# A nanobody against a Bacteroidota Fic family protein

The starting design is a nanobody modelled against a Fic family protein from Bacteroidota. Its CDR2 and adjoining framework pair with the target's N-terminal strand, while CDR1, the tip of CDR2 and part of CDR3 rest on helices. Every structure and binding outcome here is computed, not measured.

Target sequence: MVQQELAEPTLYSRVLKIVDEKARSRKEISTALNQLSISGQLNVTINSLLDHGLIEWTIPDVPHSPKQQYRITRKGQGFLDLLK

Starting design: QVQLVESGGGSVQAGGSLRLSCVASGDIGGVFNMGWFRQAPGKEREGVAAIHLLLGRAYYADSVKGRFTVSLDNAKNTVYLQMNSLKPEDTALYYCAASKDLDVFGIRPSNFAYWGQGTQVTVSA

A model of the two together, with the target as the first chain:
Amino acid sequence: MVQQELAEPTLYSRVLKIVDEKARSRKEISTALNQLSISGQLNVTINSLLDHGLIEWTIPDVPHSPKQQYRITRKGQGFLDLLK
Amino acid sequence: QVQLVESGGGSVQAGGSLRLSCVASGDIGGVFNMGWFRQAPGKEREGVAAIHLLLGRAYYADSVKGRFTVSLDNAKNTVYLQMNSLKPEDTALYYCAASKDLDVFGIRPSNFAYWGQGTQVTVSA
């Protein structure tokens, strides 16, 4: 079995890198990806990362906070370290 | 849940090229692996190539090294397999497969839960 890196980064890894830089809202992540609006694909990606513990809410006790953002977790950082 | 639709199979002479496509649809949240597998008559299904969608790592069987390239189009939820320098030994039914397991690394068929219907590739001498 032979392992090789892809030429282009994946959407999962791009989102992880964006929130590793600093905590971000969904809209801020969309803007960092140069999207005009939050795409369904981006929503699925963010929710997948959240559900698998790679990112987390910054305000977990107020789910609908207008200040809600996403930050990388220790687990998410572990996966980013594998990219290096 | 996850629907996988392959296309691009066909017949070609040895030394030729083909490109397979696999479009993922449905409940694709949490799909972290997609790849290509093949089964020739009378043989066990074997892994050909796969991508870890978070790490951006491609894994290849030794038998296809340097001849096949797997790639991803994130915007289309599509994985491709470019097959060059085809040999008669590459003749098989080619399946697209996916996994929702973040900790799958490689091309073991038992680690993939979702499967397409397959597309036939036939390489004549």
């Amino acid at each position: 079995m032979v392992q090789q890196e892809l030429a282009e980064p994946t959407l999962y890894s791009r989102v992880l890198k964006i929130v590793d830089e600093k905590a971000r809202s969904r809209k801020e992540i969309s803007t960092a990806l140069n999207q005009l609006s939050i795409s369904g694909q981006l929503n699925v990606t963010i929710n997948s990362l959240l559900d698998h513990g790679l990112i987390e809410w910054t305000i977990p006790d107020v789910p609908h906070s207008p200040k809600q953002q996403y930050r990388i977790t220790r687990k998410g950082q572990g996966f980013l370290d594998l990219l290096k | 849940q996850v629907q996988l639709v392959e296309s691009g199979g066909g017949s070609v002479q040895a030394g030729g090229s083909l490109r397979l496509s696999c479009v993922a649809s449905g409940d694709i949240g949490g799909v972290f692996n997609m790849g290509w597998f093949r089964q020739a008559p009378g043989k066990e299904r074997e892994g050909v190539a796969a991508i870890h969608l978070l790490l951006g790592r491609a894994y290849y069987a030794d038998s296809v090294k340097g001849r096949f390239t797997v790639s991803l189009d994130n915007a289309k939820n599509t994985v491709y397999l470019q097959m060059n320098s085809l040999k008669p030994e590459d003749t098989a039914l080619y399946y697209c497969a996916a996994s929702k397991d973040l900790d799958v690394f490689g091309i073991r068929p038992s680690n993939f839960a979702y499967w397409g219907q397959g597309t036939q590739v036939t390489v004549s001498a």

Numbering is sequential along each chain, rather than by an antibody scheme.

## Round 1: tyrosine 59 to phenylalanine

In CDR2, Tyr59 lies against target Met1 and Gln3. Where this substitution is made, predicted affinity slips. Phe59 keeps both contacts, but binder Leu54 loses its backbone hydrogen bond to target Thr10. Why the hydroxyl matters is unclear.

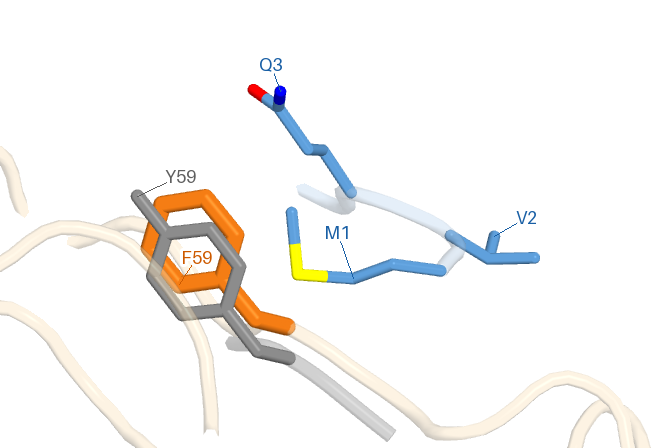
Tyrosine 59 (gray) to phenylalanine (orange), with target Met1, Val2 and Gln3 (blue). Only one of the repeated predictions is pictured each time, with dashes for its possible hydrogen bonds; the discussion ignores those that don't recur across predictions.

## Round 2: valine 31 to phenylalanine

The backbone of CDR1's Val31 hydrogen-bonds to target Tyr12. With phenylalanine here, the binder's modelled hold loosens. The bond survives and the ring gains no partner, so the contacts leave the loss unexplained.

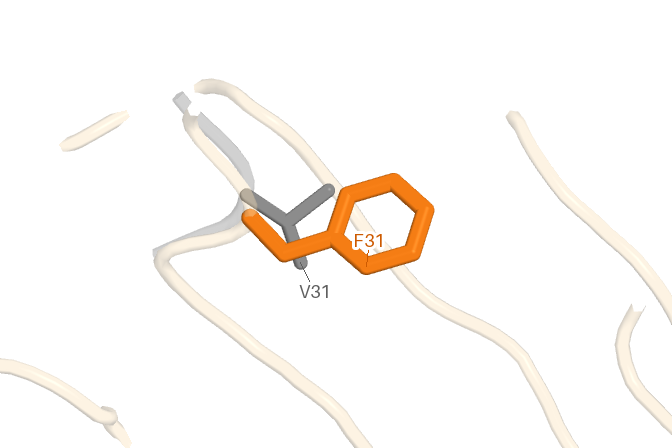
Valine 31 to phenylalanine, with no target residue near enough to draw.

## Round 3: leucine 53 to histidine

Leu53, in CDR2, rests on target Tyr12 and hydrogen-bonds through its backbone to Thr10. If it becomes histidine, the complex is expected to form far less readily. No reliable binding arrangement emerges; a polar ring may be a poor replacement for leucine's hydrocarbon surface.

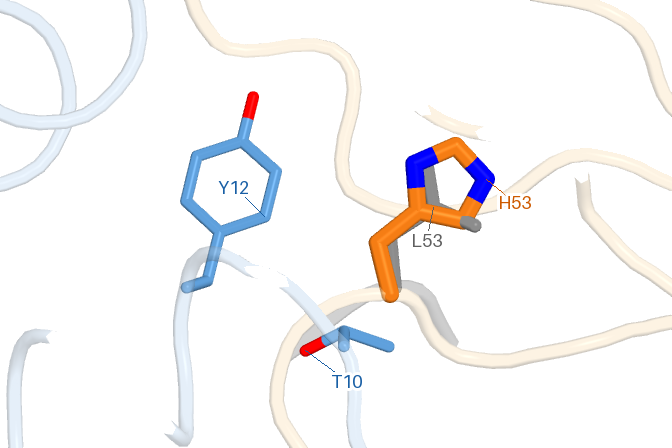
Leucine 53 to histidine, beside target Thr10 and Tyr12.

## Round 4: phenylalanine 32 to leucine

CDR1's Phe32 touches target Tyr12 and His52. Where leucine replaces it, predicted affinity falls sharply. Leu32 keeps both partners, but binder Leu54 loses target Thr10 and Leu16. The aromatic ring may help seat the neighbouring loop.

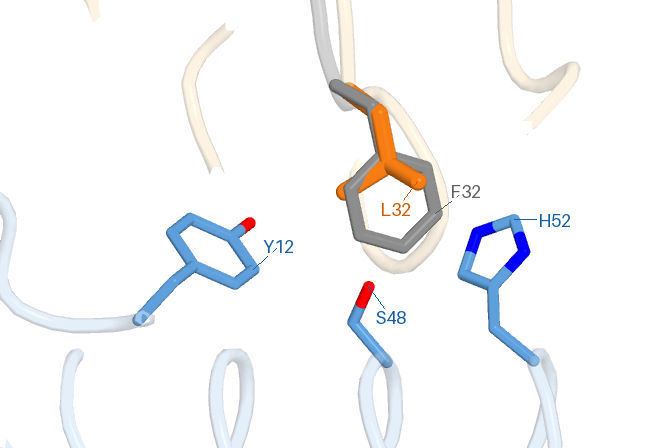
Phenylalanine 32 to leucine, with target Tyr12, Ser48 and His52.

## Round 5: phenylalanine 32 to valine

Valine now replaces the same ring beside target Tyr12 and His52. With this substitution, the computed hold loosens greatly. The binder cannot be placed with confidence, again suggesting that a smaller aliphatic group cannot stand in for the ring.

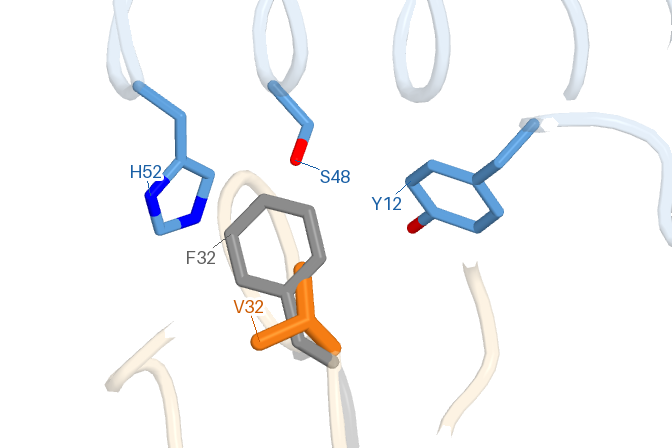
Phenylalanine 32 to valine, with target Tyr12, Ser48 and His52.

## Round 6: leucine 54 to isoleucine

The binder's Leu54, in CDR2, nestles among target Tyr12, Leu16 and Phe79, its backbone bonded to Thr10. If it becomes isoleucine, the complex is predicted to form less readily. Ile54 reaches the target's own Leu54 but gives up Leu16 and the Thr10 bond. Branching nearer the backbone probably alters the fit.

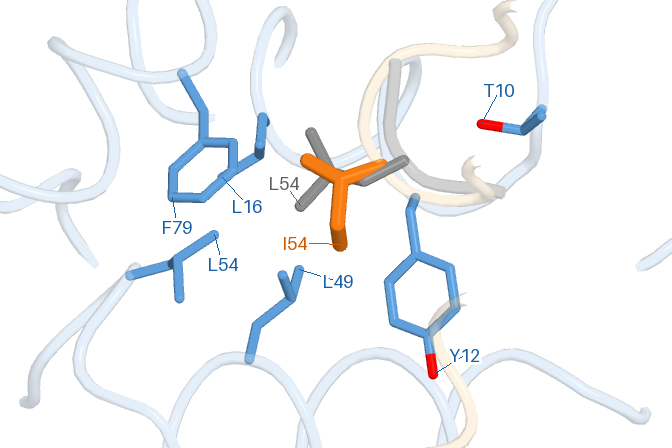
Leucine 54 to isoleucine, among target Thr10, Tyr12, Leu16, Leu54 and Phe79.

## Round 7: leucine 53 to threonine

Binder Leu53 contacts target Thr10 and Tyr12. Where threonine takes its place, modelled affinity drops steeply. No dependable pose results, perhaps because the shorter, polar side chain covers Tyr12 poorly.

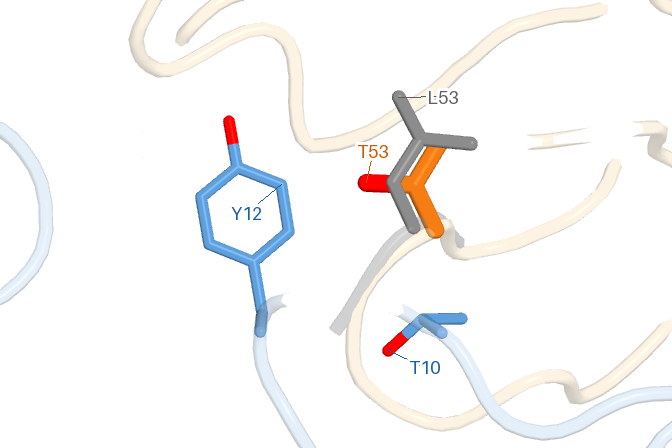
Leucine 53 to threonine, beside target Thr10 and Tyr12.

## Round 8: leucine 54 to aspartate

Binder Leu54 occupies the patch formed by target Tyr12, Leu16 and Phe79. With aspartate there, the predicted hold loosens drastically. The binder's placement becomes uncertain, plausibly because burying a charge among hydrophobic groups strips away its water without compensation.

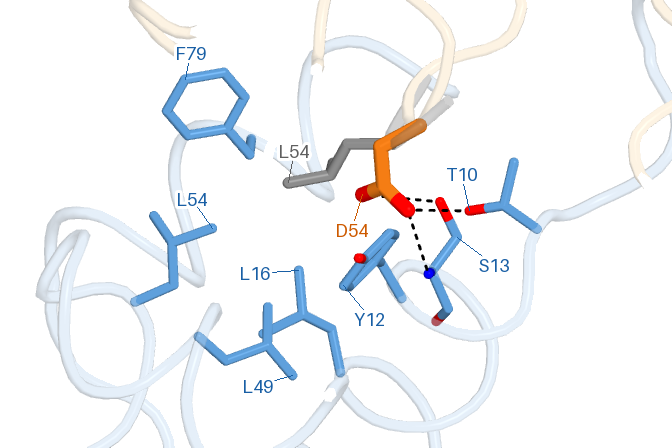
Leucine 54 to aspartate, among target Tyr12, Leu16, Leu49, Leu54 and Phe79.

## Round 9: leucine 53 to phenylalanine

An aromatic ring replaces the leucine lying on target Tyr12. If the binder undergoes this substitution, its complex is expected to form much less readily. No convincing pose appears, suggesting that hydrophobicity alone is insufficient here.

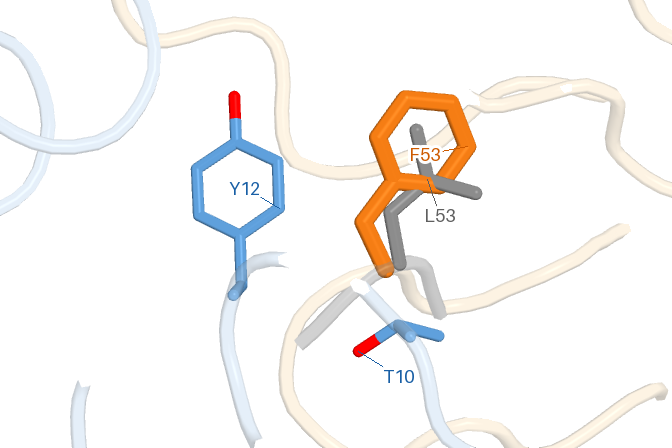
Leucine 53 to phenylalanine, beside target Thr10 and Tyr12.

## Round 10: glycine 29 to valine

Gly29, in CDR1, only grazes target Val44 and Ser48. Where valine is introduced, predicted affinity climbs. Val29 presses on target Asn47 and Ser48, while binder Ile28 gains Val44, Phe32 gains Ser48, and the Lys100 backbone bonds to target His52. The added side chain probably fills space along the helix. This variant replaces the start as the working design.

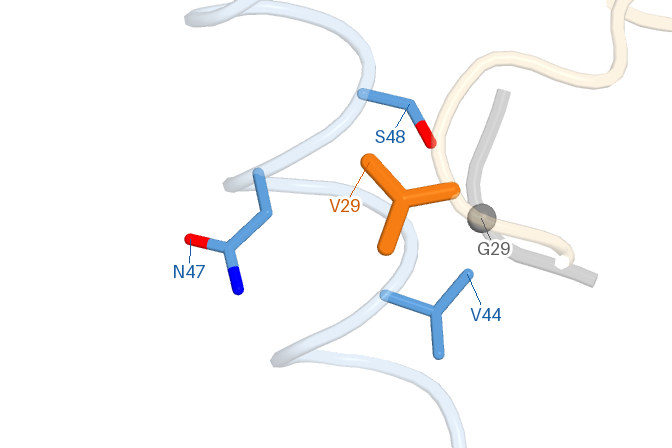
Glycine 29 to valine, against target Val44, Asn47 and Ser48.

## Round 11: valine 29 to alanine

The new Val29 sits on target Asn47 and Ser48. With alanine instead, the modelled hold loosens. Ala29 merely brushes the helix, and binder Ile28 loses target Val44. One methyl group seems too small to bridge the gap.

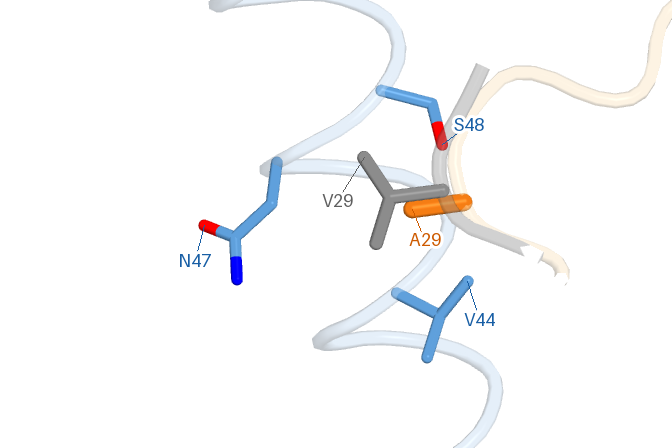
Valine 29 to alanine, against target Val44, Asn47 and Ser48.

## Round 12: phenylalanine 32 to tyrosine

Binder Phe32 now touches target Tyr12, Ser48 and His52. If it becomes tyrosine, the complex is predicted to form less readily. Tyr32 adds hydrogen bonds to the target backbone at Ser48 and Leu49, yet binder Leu54 loses target Thr10 and Leu16. Accommodating the hydroxyl may cost more than its bonds repay.

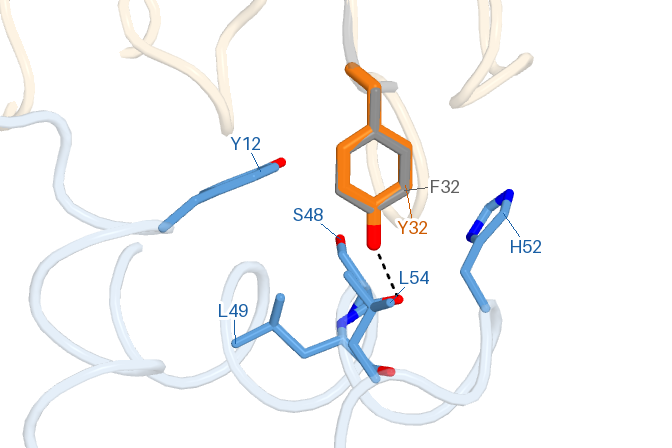
Phenylalanine 32 to tyrosine, with target Tyr12, Ser48, Leu49 and His52.

## Round 13: leucine 53 to isoleucine

Binder Leu53, against target Thr10 and Tyr12, is exchanged for its isomer. Where this substitution is made, computed affinity plunges. No trustworthy pose is found. Since size and hydrophobicity hardly change, shape is the likely issue.

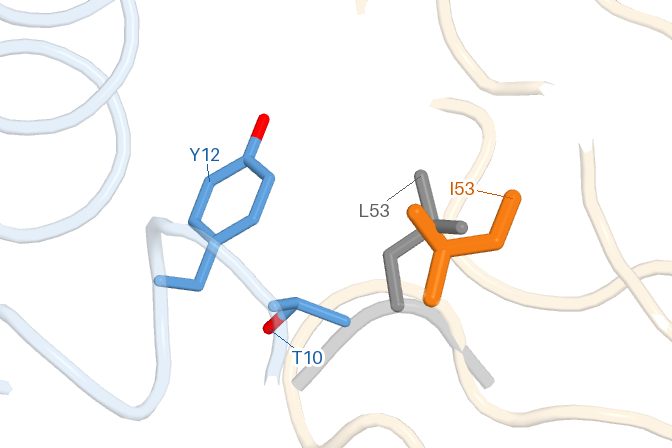
Leucine 53 to isoleucine, beside target Thr10 and Tyr12.

## Round 14: leucine 53 to histidine, alongside Val29

Histidine again replaces the leucine at target Thr10 and Tyr12, now in the Val29 design. With this substitution, the predicted hold loosens severely. His53 retains both contacts, but hydrogen bonds vanish from binder Val31 to target Tyr12 and from binder Asn77 to target Gln41. Touching the same partners apparently does not reproduce leucine's fit.

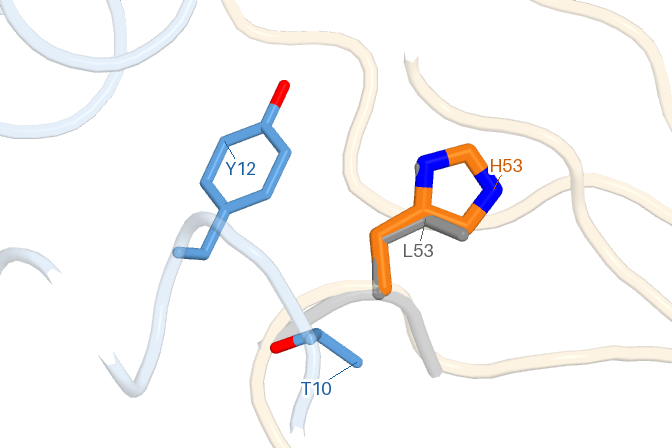
Leucine 53 to histidine, with target Thr10 and Tyr12.

## Round 15: leucine 102 to serine

In the working design, CDR3's Leu102 meets target His52, Leu54 and Phe79. If it becomes serine, the complex is expected to form more readily. Ser102 keeps only Phe79, but binder Phe32 gains target Leu49 and binder Leu55 gains Phe79. Target Gln41 now bonds to the binder's Ala75 backbone instead of Asn77. Less bulk may let the other loops settle closer. Ser102 joins Val29 in the working design.

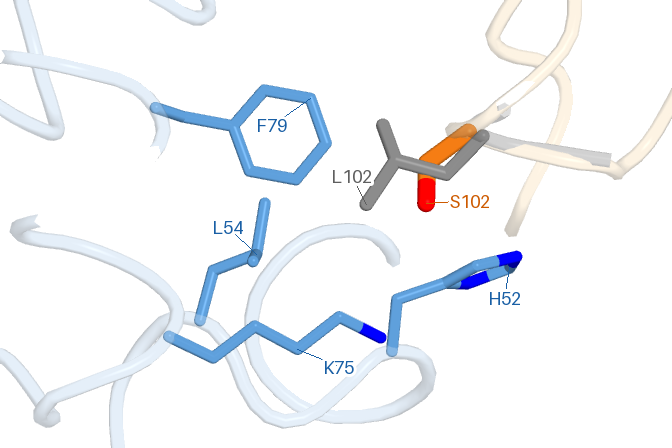
Leucine 102 to serine, near target His52, Leu54, Lys75 and Phe79.

## Round 16: lysine 100 to glutamine

Lys100, in CDR3, hydrogen-bonds through its backbone to target His52. Where glutamine replaces it, predicted affinity falls steeply. The pose becomes unreliable, which a backbone contact alone cannot explain; lysine might support the loop's shape.

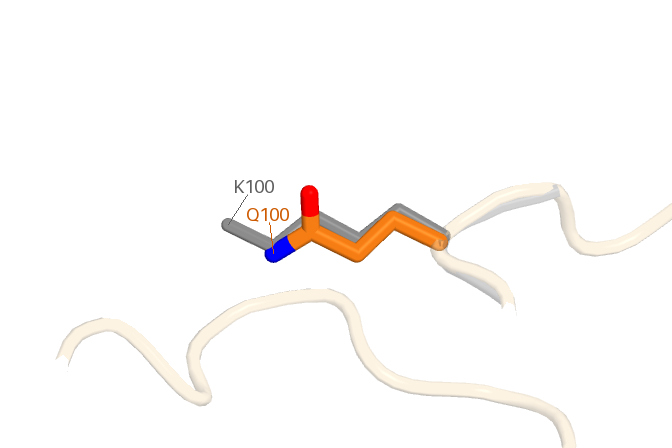
Lysine 100 to glutamine, with no target residue near enough to draw.

## Round 17: arginine 57 to lysine

CDR2's Arg57 lies along target Gln3, forms a salt bridge with Glu5 and hydrogen-bonds to the Leu82 backbone. With lysine, the modelled hold loosens greatly. Lys57 only skims these residues. The charge is unchanged, so arginine's reach and multiple hydrogen-bond donors probably matter.

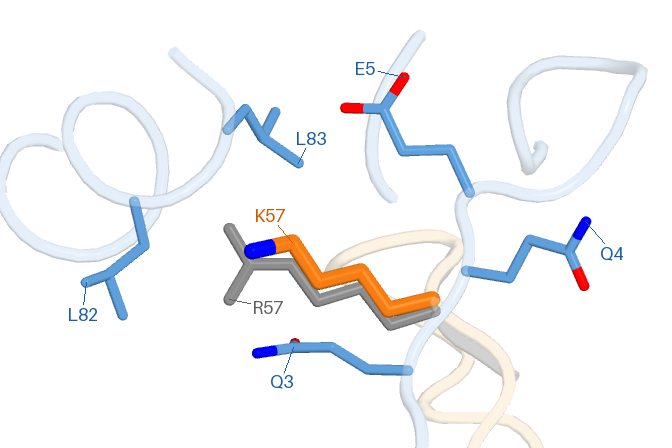
Arginine 57 to lysine, near target Gln3, Glu5 and Leu82.

## Round 18: isoleucine 51 to leucine

Ile51, in CDR2, leans on target Leu6. If it becomes leucine, the complex is predicted to form about as readily. Leu51 keeps that contact, suggesting either branching pattern fits. The working design retains isoleucine.

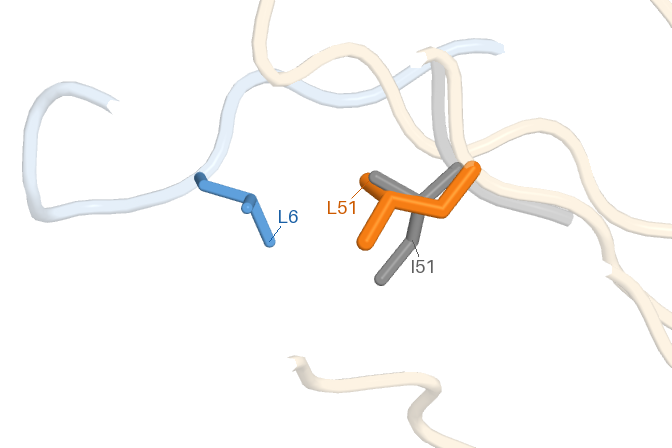
Isoleucine 51 to leucine, against target Leu6.

## The resulting design

The best design carries glycine 29 to valine and leucine 102 to serine. It is predicted to bind better than the start, with a confidently modelled interface.

Final sequence: QVQLVESGGGSVQAGGSLRLSCVASGDIVGVFNMGWFRQAPGKEREGVAAIHLLLGRAYYADSVKGRFTVSLDNAKNTVYLQMNSLKPEDTALYYCAASKDSDVFGIRPSNFAYWGQGTQVTVSA

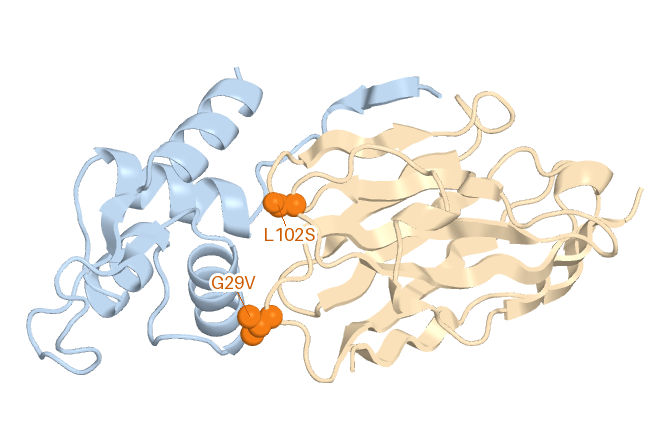
The final complex, with the target pale blue, the binder pale orange and the substituted side chains as orange spheres.

## What this target wants from a binder

The predictions favor a closely fitted hydrophobic core of binder Phe32, Leu53 and Leu54 around target Tyr12. Beside it, the backbones of binder Gly56, Ala58 and Tyr60 pair with the target's strand, and Arg57 links target Glu5 to Leu82. Elsewhere on the binder, they prefer valine over smaller residues at 29 and serine over leucine at 102, along with Val31, Tyr59 and Lys100. Position 51 accepts isoleucine or leucine.

They disfavor adding polarity or charge to the core, reshaping its side chains, or exchanging Arg57 for lysine. At these positions even conservative substitutions weaken predicted binding.